The target was a ribbon-helix-helix domain-containing protein from Candidatus Paracaedibacteraceae, possibly a single domain of the full protein. The site was a mainly helical surface with adjoining loops, mixing charged and hydrophobic side chains. The binder was a nanobody of 119 residues, numbered sequentially along its chain. All structures and changes in binding described here came from calculation, not from measurement.

Target sequence: MSGIVKKSVDLFGHQTSVSMEKEFWAALDIIAKKDKKSIRQIILDVDTKRLQEGSVYNLSGSLRVHILEYILSECGPDEKNWNSFEKKYDTIF

Starting nanobody: QVQLVESGGGLVQPGGSLRLSCAASGFSVSQAVMYWVRQAPGKGPEWLSHMNRYTGTKKYTDSVKGRFTISRDNAKNTLYLQMNSLKPDDTAVYYCVALIVLGSITWYWGQGTQVTVSS

Here is the predicted structure of the unmutated complex.
């Protein structure tokens, strides 16, 4: 019924459940292909980083933040501040 | 208070090398997507390279790939750009840039450091 897709991932001998909207799974697959990494390796990298920095987000939330950050980073800075970035995308939306 | 301070620019002959540094304060470089961007006279900003903070993946624009290397030293809270085989076309102001997504979506820019490649 929902667009939420739950997948089980083995992280160093522990089965961990990841729940994300199917659009985020699709985005993660695109990212994995572009960066020539497996989805599992990206999930492991994000889980490791979130734990090292004491993130308040669970693994699924951290993955959504990673996907958002990746997309924003691929847009890159075209001007010196966020306001210029927002103006650029305000015209599109 | 976030600050980024670039150093290491200067005048160098074609074929030479320089290493740029960017000292960060107010955040850890490991908490941000870190970039090098340059702006040549009369041109808009050109993205050169960035590092993903989760995976450590490094990306480069084609014009610098194989010649420039981005790196960071988390203990010194410093980002680097090693520039080899410099060409006159590399003459520009070089900026350190940080994208911080956690908490807010905010871009921070340094003041820039001049690199001049000339005989």
């Amino acid at each position: 019924m929902s667009g939420i897709v739950k997948k089980s991932v083995d992280l160093f001998g522990h089965q961990t459940s990841v729940s994300m909207e199917k659009e985020f799974w699709a985005a993660l697959d695109i990212i994995a292909k572009k960066d020539k990494k497996s989805i599992r390796q990206i999930i492991l990298d994000v889980d490791t980083k979130r734990l090292q920095e004491g993130s308040v987000y669970n693994l699924s939330g951290s993955l959504r933040v990673h996907i958002l950050e990746y997309i924003l980073s691929e847009c890159g800075p075209d001007e010196k501040n966020w306001n210029s970035f927002e103006k650029k995308y305000d015209t599109i939306f | 208070q976030v600050q980024l301070v670039e150093s290491g620019g200067g005048l160098v002959q074609p074929g030479g090398s320089l290493r740029l540094s960017c000292a960060a304060s107010g955040f850890s470089v490991s908490q941000a997507v870190m970039y090098w961007v340059r702006q040549a006279p009369g041109k808009g900003p050109e993205w050169l390279s960035h590092m993903n903070r989760y995976t450590g993946t490094k990306k480069y624009t084609d014009s610098v790939k194989g010649r420039f290397t981005i790196s960071r030293d988390n203990a010194k809270n410093t980002l680097y750009l090693q520039m080899n085989s410099l060409k006159p076309d590399d003459t520009a102001v070089y900026y350190c840039v940080a994208l911080i997504v956690l908490g807010s979506i905010t871009w921070y820019w340094g003041q820039g450091t001049q690199v001049t490649v000339s005989s």

Each candidate was compared with the parent sequence, meaning the best design up to that point.

The first candidate changed leucine 99 to tyrosine, and predicted binding was weaker. This CDR3 leucine had rested against the target's Leu72, whereas the mutant could not be placed reliably on the target. A bulkier, more polar ring may have fitted that hydrophobic spot poorly.

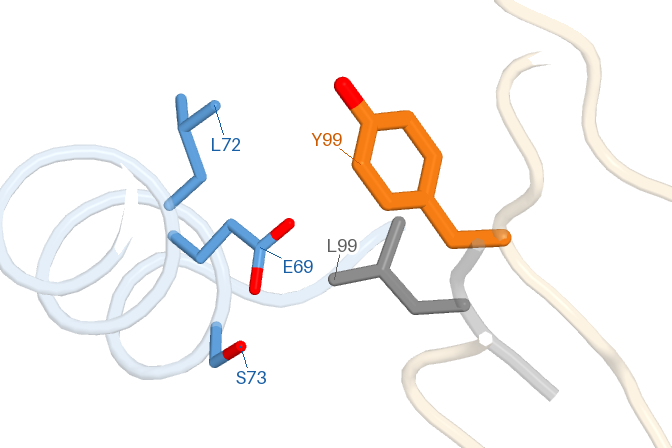
Leucine 99 to tyrosine near target Glu69, Leu72 and Ser73, with the old side chain gray, the new one orange and target residues blue. Throughout, dashed lines are the polar contacts of just the one model drawn; the text goes by what most predictions agree on, which may be fewer bonds.

Mutating tyrosine 54 to tryptophan in CDR2 left predicted binding about the same. The tyrosine had lain against target Val46, Lys49, His66 and Glu69. Tryptophan hydrogen-bonded to Glu69, kept the other contacts and reached Arg50, Ser62 and Val65, while binder Arg53 gained a backbone hydrogen bond to target Lys49. The patch apparently had room for a larger ring without rewarding it.

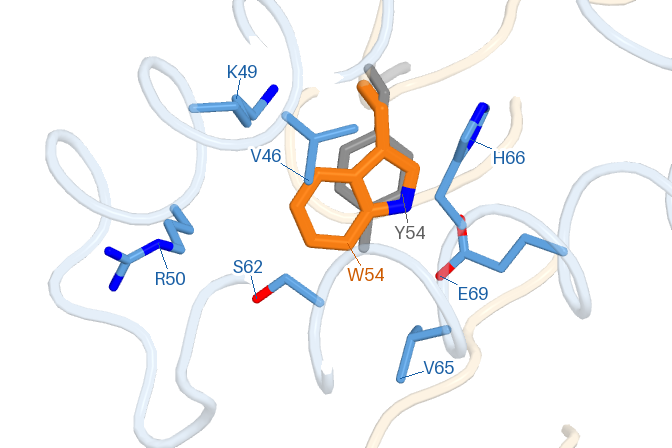
Tyrosine 54 to tryptophan among target Val46, Lys49, Arg50, Val65, His66 and Glu69.

Next in CDR2, threonine 55 to asparagine was predicted to be tolerated. Packing against target Asp45 gave way to a glancing contact with Lys37. Elsewhere, small gains such as binder Tyr35 reaching target Gly76 may have offset losses such as binder Tyr54 leaving target Glu69.

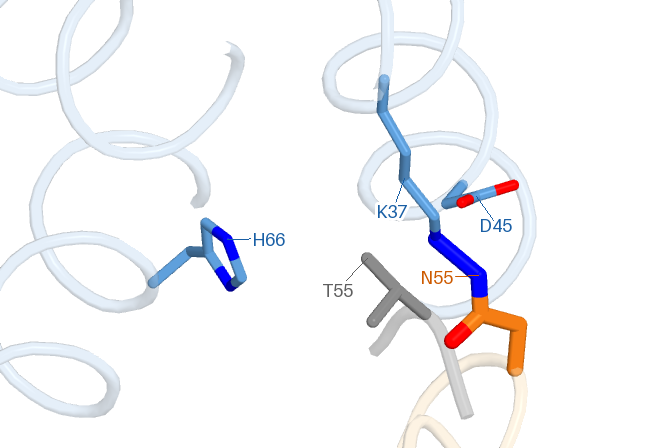
Threonine 55 to asparagine beside target Lys37, Asp45 and His66.

The calculation was indifferent to leucine 102 to isoleucine in CDR3. Both side chains leaned on target Tyr57, consistent with their equal size and similar hydrophobicity.

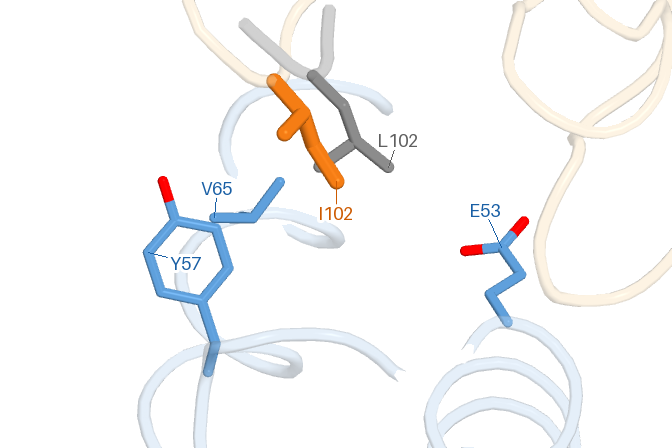
Leucine 102 to isoleucine near target Glu53, Tyr57 and Val65.

One candidate combined asparagine 52 to lysine, arginine 53 to asparagine and leucine 99 to arginine, and was predicted to be severely damaging. In the parent, Asn52 had grazed target His66 and Tyr70, Arg53 had formed salt bridges with target Glu53 and Glu69, and Leu99 had covered target Leu72. No dependable binding arrangement emerged for the mutant. Removing the salt bridges and putting charge at a hydrophobic contact were both plausible costs, but the mutations' shares could not be separated.

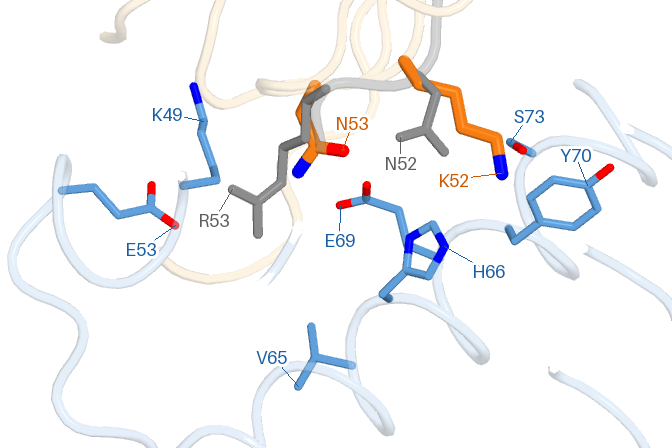
Arginine 53 to asparagine and asparagine 52 to lysine, laid onto the earlier design's pose, near target Glu53, His66, Glu69 and Tyr70.

On its own, arginine 53 to isoleucine was predicted to weaken binding. The CDR2 arginine had paired with target Glu53 and Glu69, which a short, uncharged side chain cannot do, and the model again settled on no convincing pose. This suggested that the acidic pair needed a long, positive partner.

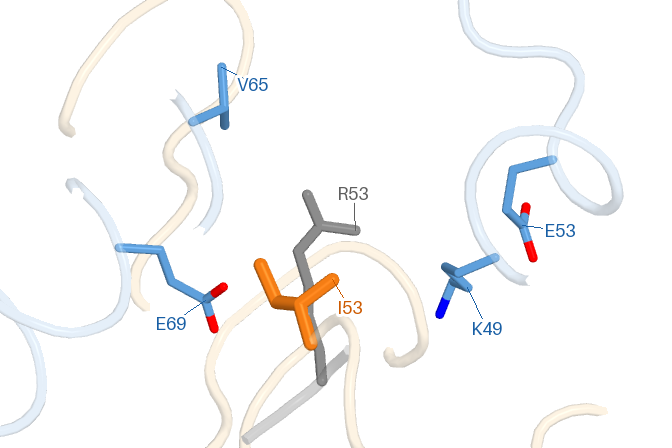
Arginine 53 to isoleucine beside target Lys49, Glu53, Val65 and Glu69.

Asparagine 52 to aspartate, tyrosine 54 to phenylalanine and isoleucine 100 to arginine were made together, and predicted binding was stronger. Phe54 kept the tyrosine's contacts and added target Val65, perhaps because a ring without a hydroxyl suited the valines there. Position 52 still only brushed target His66 and Tyr70, and position 100 in CDR3 made no lasting contact before or after. No single mutation could be credited, and all three entered the parent sequence.

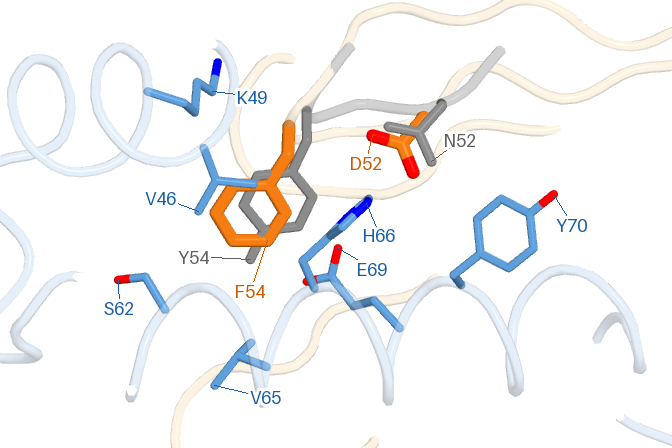
Tyrosine 54 to phenylalanine and asparagine 52 to aspartate near target Val46, Lys49, Val65, His66 and Tyr70.

Changing threonine 57 to aspartate in CDR2 made little difference to predicted binding. A hydrogen bond to target Lys37 became a salt bridge, and binder His50 gained a hydrogen bond to target Ser73. However, the new carboxylate also sat near target Asp35, so repulsion may have cancelled the attraction.

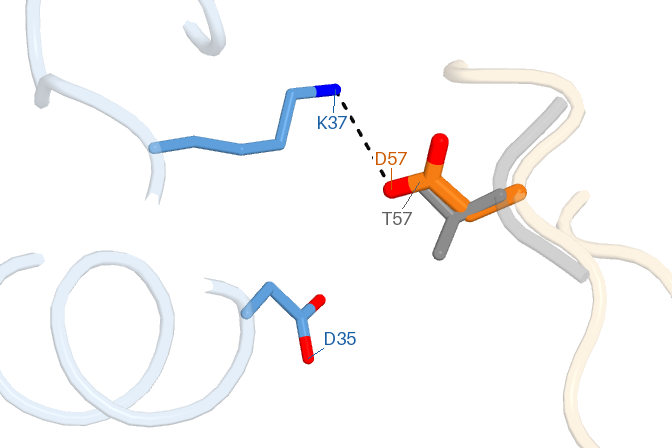
Threonine 57 to aspartate beside target Asp35 and Lys37.

Leucine 102 to glycine was favored by the calculation and was carried forward. In this parent the leucine no longer held a steady contact with the target, and glycine made none either, while binder His50 lost its packing on target Ser73. The contacts did not explain the gain, though glycine might have eased the CDR3 conformation.

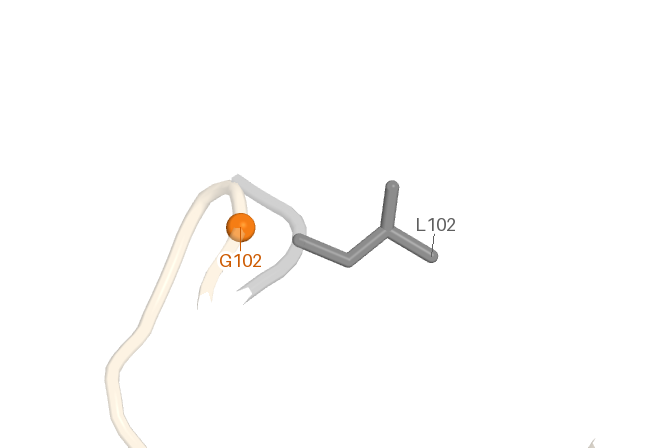
Leucine 102 to glycine, with no target residue close enough to be drawn.

Also in CDR3, isoleucine 105 to asparagine was disfavored by the calculation. Isoleucine had packed against target Leu72, but asparagine found no stable partner, and binder Val33 lost contact with target Glu69. A polar amide was probably a poor replacement for hydrophobic cover on that leucine.

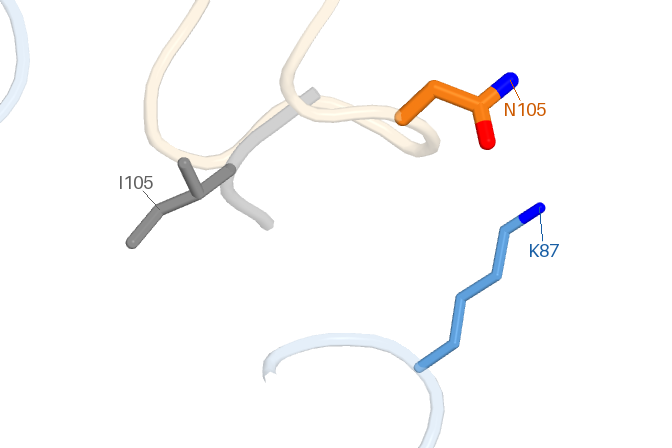
Isoleucine 105 to asparagine, with the old binder laid onto the new pose and target Lys87 drawn.

With glutamine 31 to lysine in CDR1, predicted binding was essentially unchanged. The glutamine had scarcely reached target Glu53. Lysine packed against it but formed no salt bridge, which may be why the complementary charge brought no clear benefit.

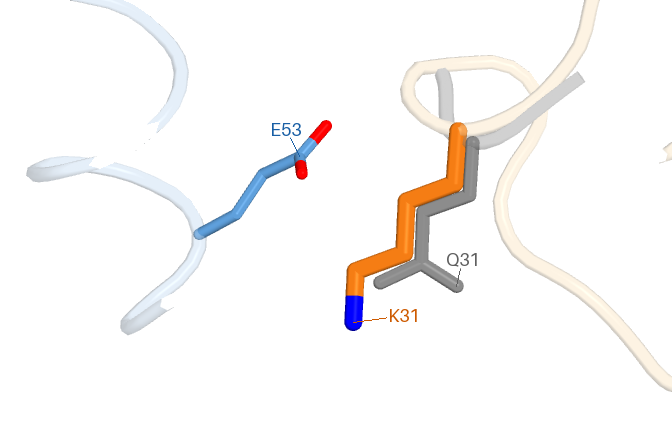
Glutamine 31 to lysine beside target Glu53.

A candidate carrying tyrosine 35 to glutamine, phenylalanine 54 to leucine and tyrosine 108 to phenylalanine was predicted to bind more weakly. Tyr35 in CDR1 had hydrogen-bonded to the backbone of target Ser73 and packed on Ser73 and Pro77, whereas glutamine only skimmed Ser73. Leu54 kept target Val46, Lys49 and His66 but lost Val65, and position 108 had no steady contact in either form. Binder Ser30 also lost its backbone hydrogen bond to target Lys49. The damage could not be assigned to any one mutation.

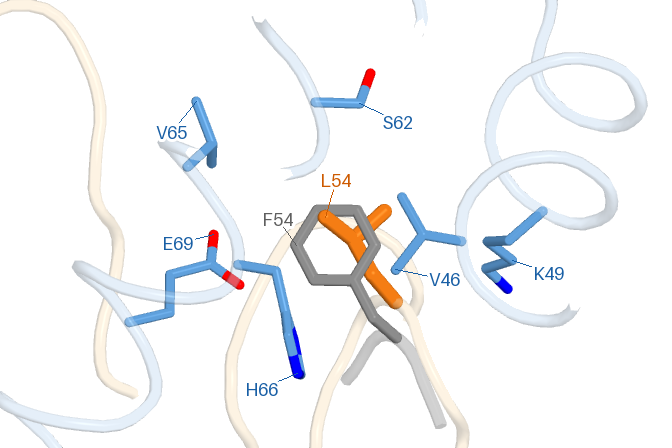
Phenylalanine 54 to leucine among target Val46, Lys49, Val65, His66 and Glu69.

Tyrosine 35 to leucine alone was predicted to be damaging. The tyrosine's hold on target Ser73 and Pro77 disappeared, and leucine made no consistent contact. Binder His50 picked up packing on Ser73, but binder Val33 lost it, and binder Arg53 stopped packing on target Glu69. The likely problem was that little replaced the tyrosine's interactions.

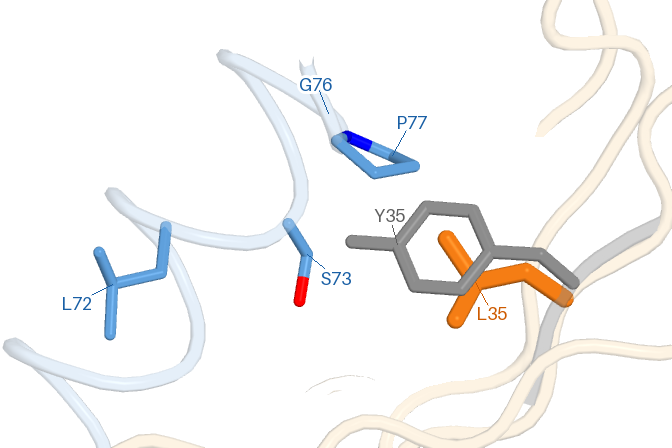
Tyrosine 35 to leucine near target Leu72, Ser73, Gly76 and Pro77.

Predicted binding was weaker with tryptophan 107 to isoleucine in CDR3. The indole had lain over target Gly76 and Pro77, while isoleucine touched target Phe85 instead. A broad, flat ring probably covered the glycine and proline better than a small branched side chain could.

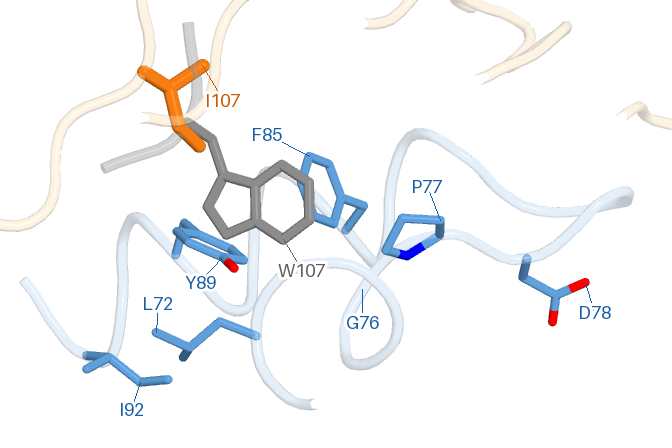
Tryptophan 107 to isoleucine near target Gly76, Pro77 and Phe85.

Serine 30 to glycine, valine 97 to isoleucine and valine 101 to lysine were jointly predicted to weaken binding greatly. Gly30 preserved the backbone hydrogen bond to target Lys49, and Ile97 packed more closely on target Pro77. Lys101 kept the valine's contact with target Glu69 and added Val65, but made no salt bridge. Meanwhile binder Leu99 came off target Leu72, and binder Val33 off target Ser73. An unpaired charge beside hydrophobic residues was a possible cause, although this candidate did not isolate it.

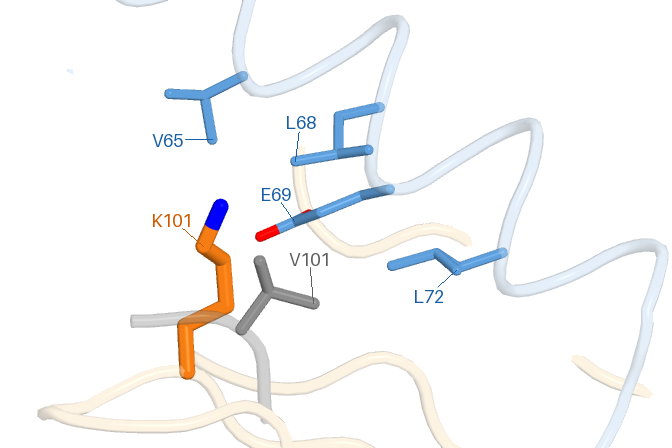
Valine 101 to lysine near target Val65, Leu68, Glu69 and Leu72.

Taken singly, valine 97 to isoleucine was predicted to be tolerated. This CDR3 position traded a marginal contact with target Pro77 for an equally faint one with Trp82. The preceding loss therefore probably involved position 30 or 101, or the combination.

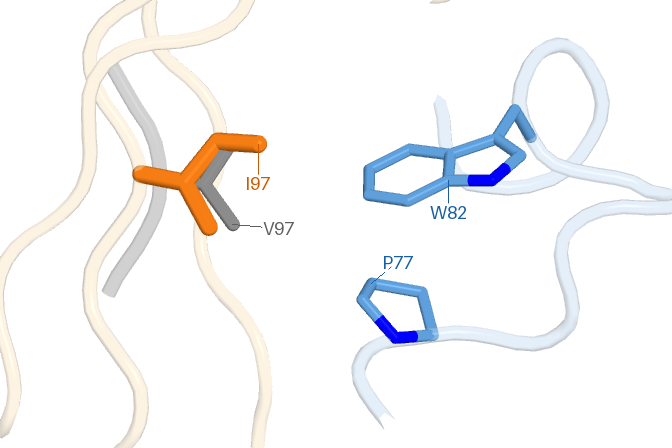
Valine 97 to isoleucine near target Pro77 and Trp82.

Tyrosine 35 to glycine was predicted to strengthen binding and joined the parent sequence. Glycine made no steady target contact, but the binder's framework took over. Trp47 now hydrogen-bonded to the backbone of target Ser73 and packed on Gly76, while Val37 met target Pro77. These gains apparently outweighed lost packing between binder Leu99 and target Ser73, and between binder Arg53 and target Glu69. Removing the side chain may have let the framework approach, whereas leucine and glutamine still occupied space without doing the tyrosine's work.

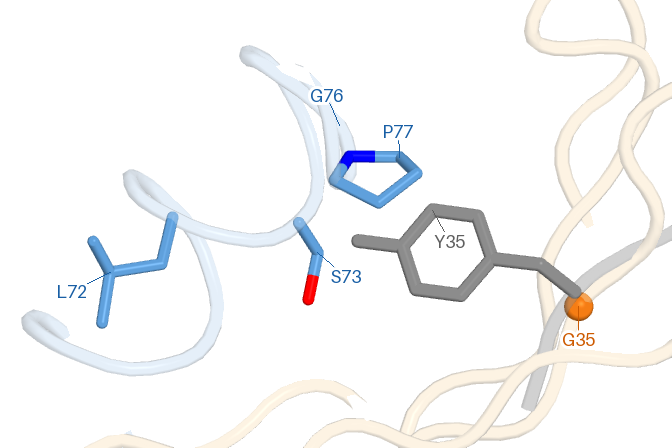
Tyrosine 35 to glycine near target Leu72, Ser73, Gly76 and Pro77.

That candidate was the best overall, with a confidently modelled interface and much stronger predicted binding than the start. It carried Gly35, Asp52, Phe54, Arg100 and Gly102.

Final nanobody: QVQLVESGGGLVQPGGSLRLSCAASGFSVSQAVMGWVRQAPGKGPEWLSHMDRFTGTKKYTDSVKGRFTISRDNAKNTLYLQMNSLKPDDTAVYYCVALRVGGSITWYWGQGTQVTVSS

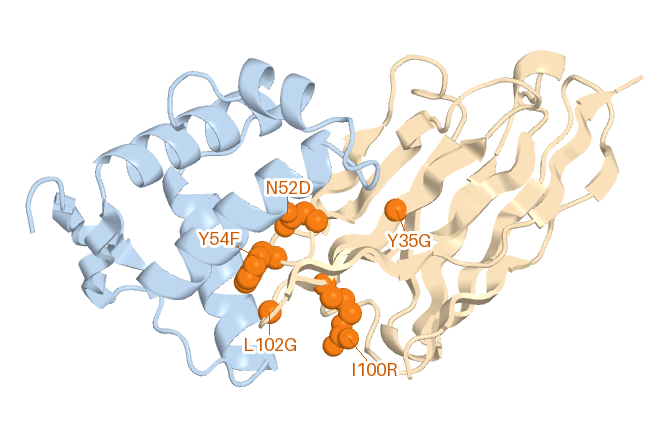
The final complex, with the target pale blue, the binder pale orange and side chains that differ from the start as orange spheres.

The predictions favored a binder that meets target Glu53 and Glu69 with arginine at position 53, and fills the Val46, Lys49, Val65 and His66 patch with an aromatic residue at 54. Target Leu72 was best served by aliphatic side chains at binder positions 99 and 105, and target Gly76 and Pro77 by tryptophan at 107. Glycine at 35 was preferred, with binder Trp47 and Val37 engaging target Ser73 and Pro77, as was glycine at 102. Binder Lys59, never varied, paired with target Asp35 and Glu74 in the final model. The calculations argued against polar or bulky aromatic replacements facing target Leu72, losing the arginine at 53, shrinking the tryptophan at 107, and mid-sized side chains at 35. Less certainly, they discouraged lysine at 101, and new charges at 31 and 57 brought no predicted advantage.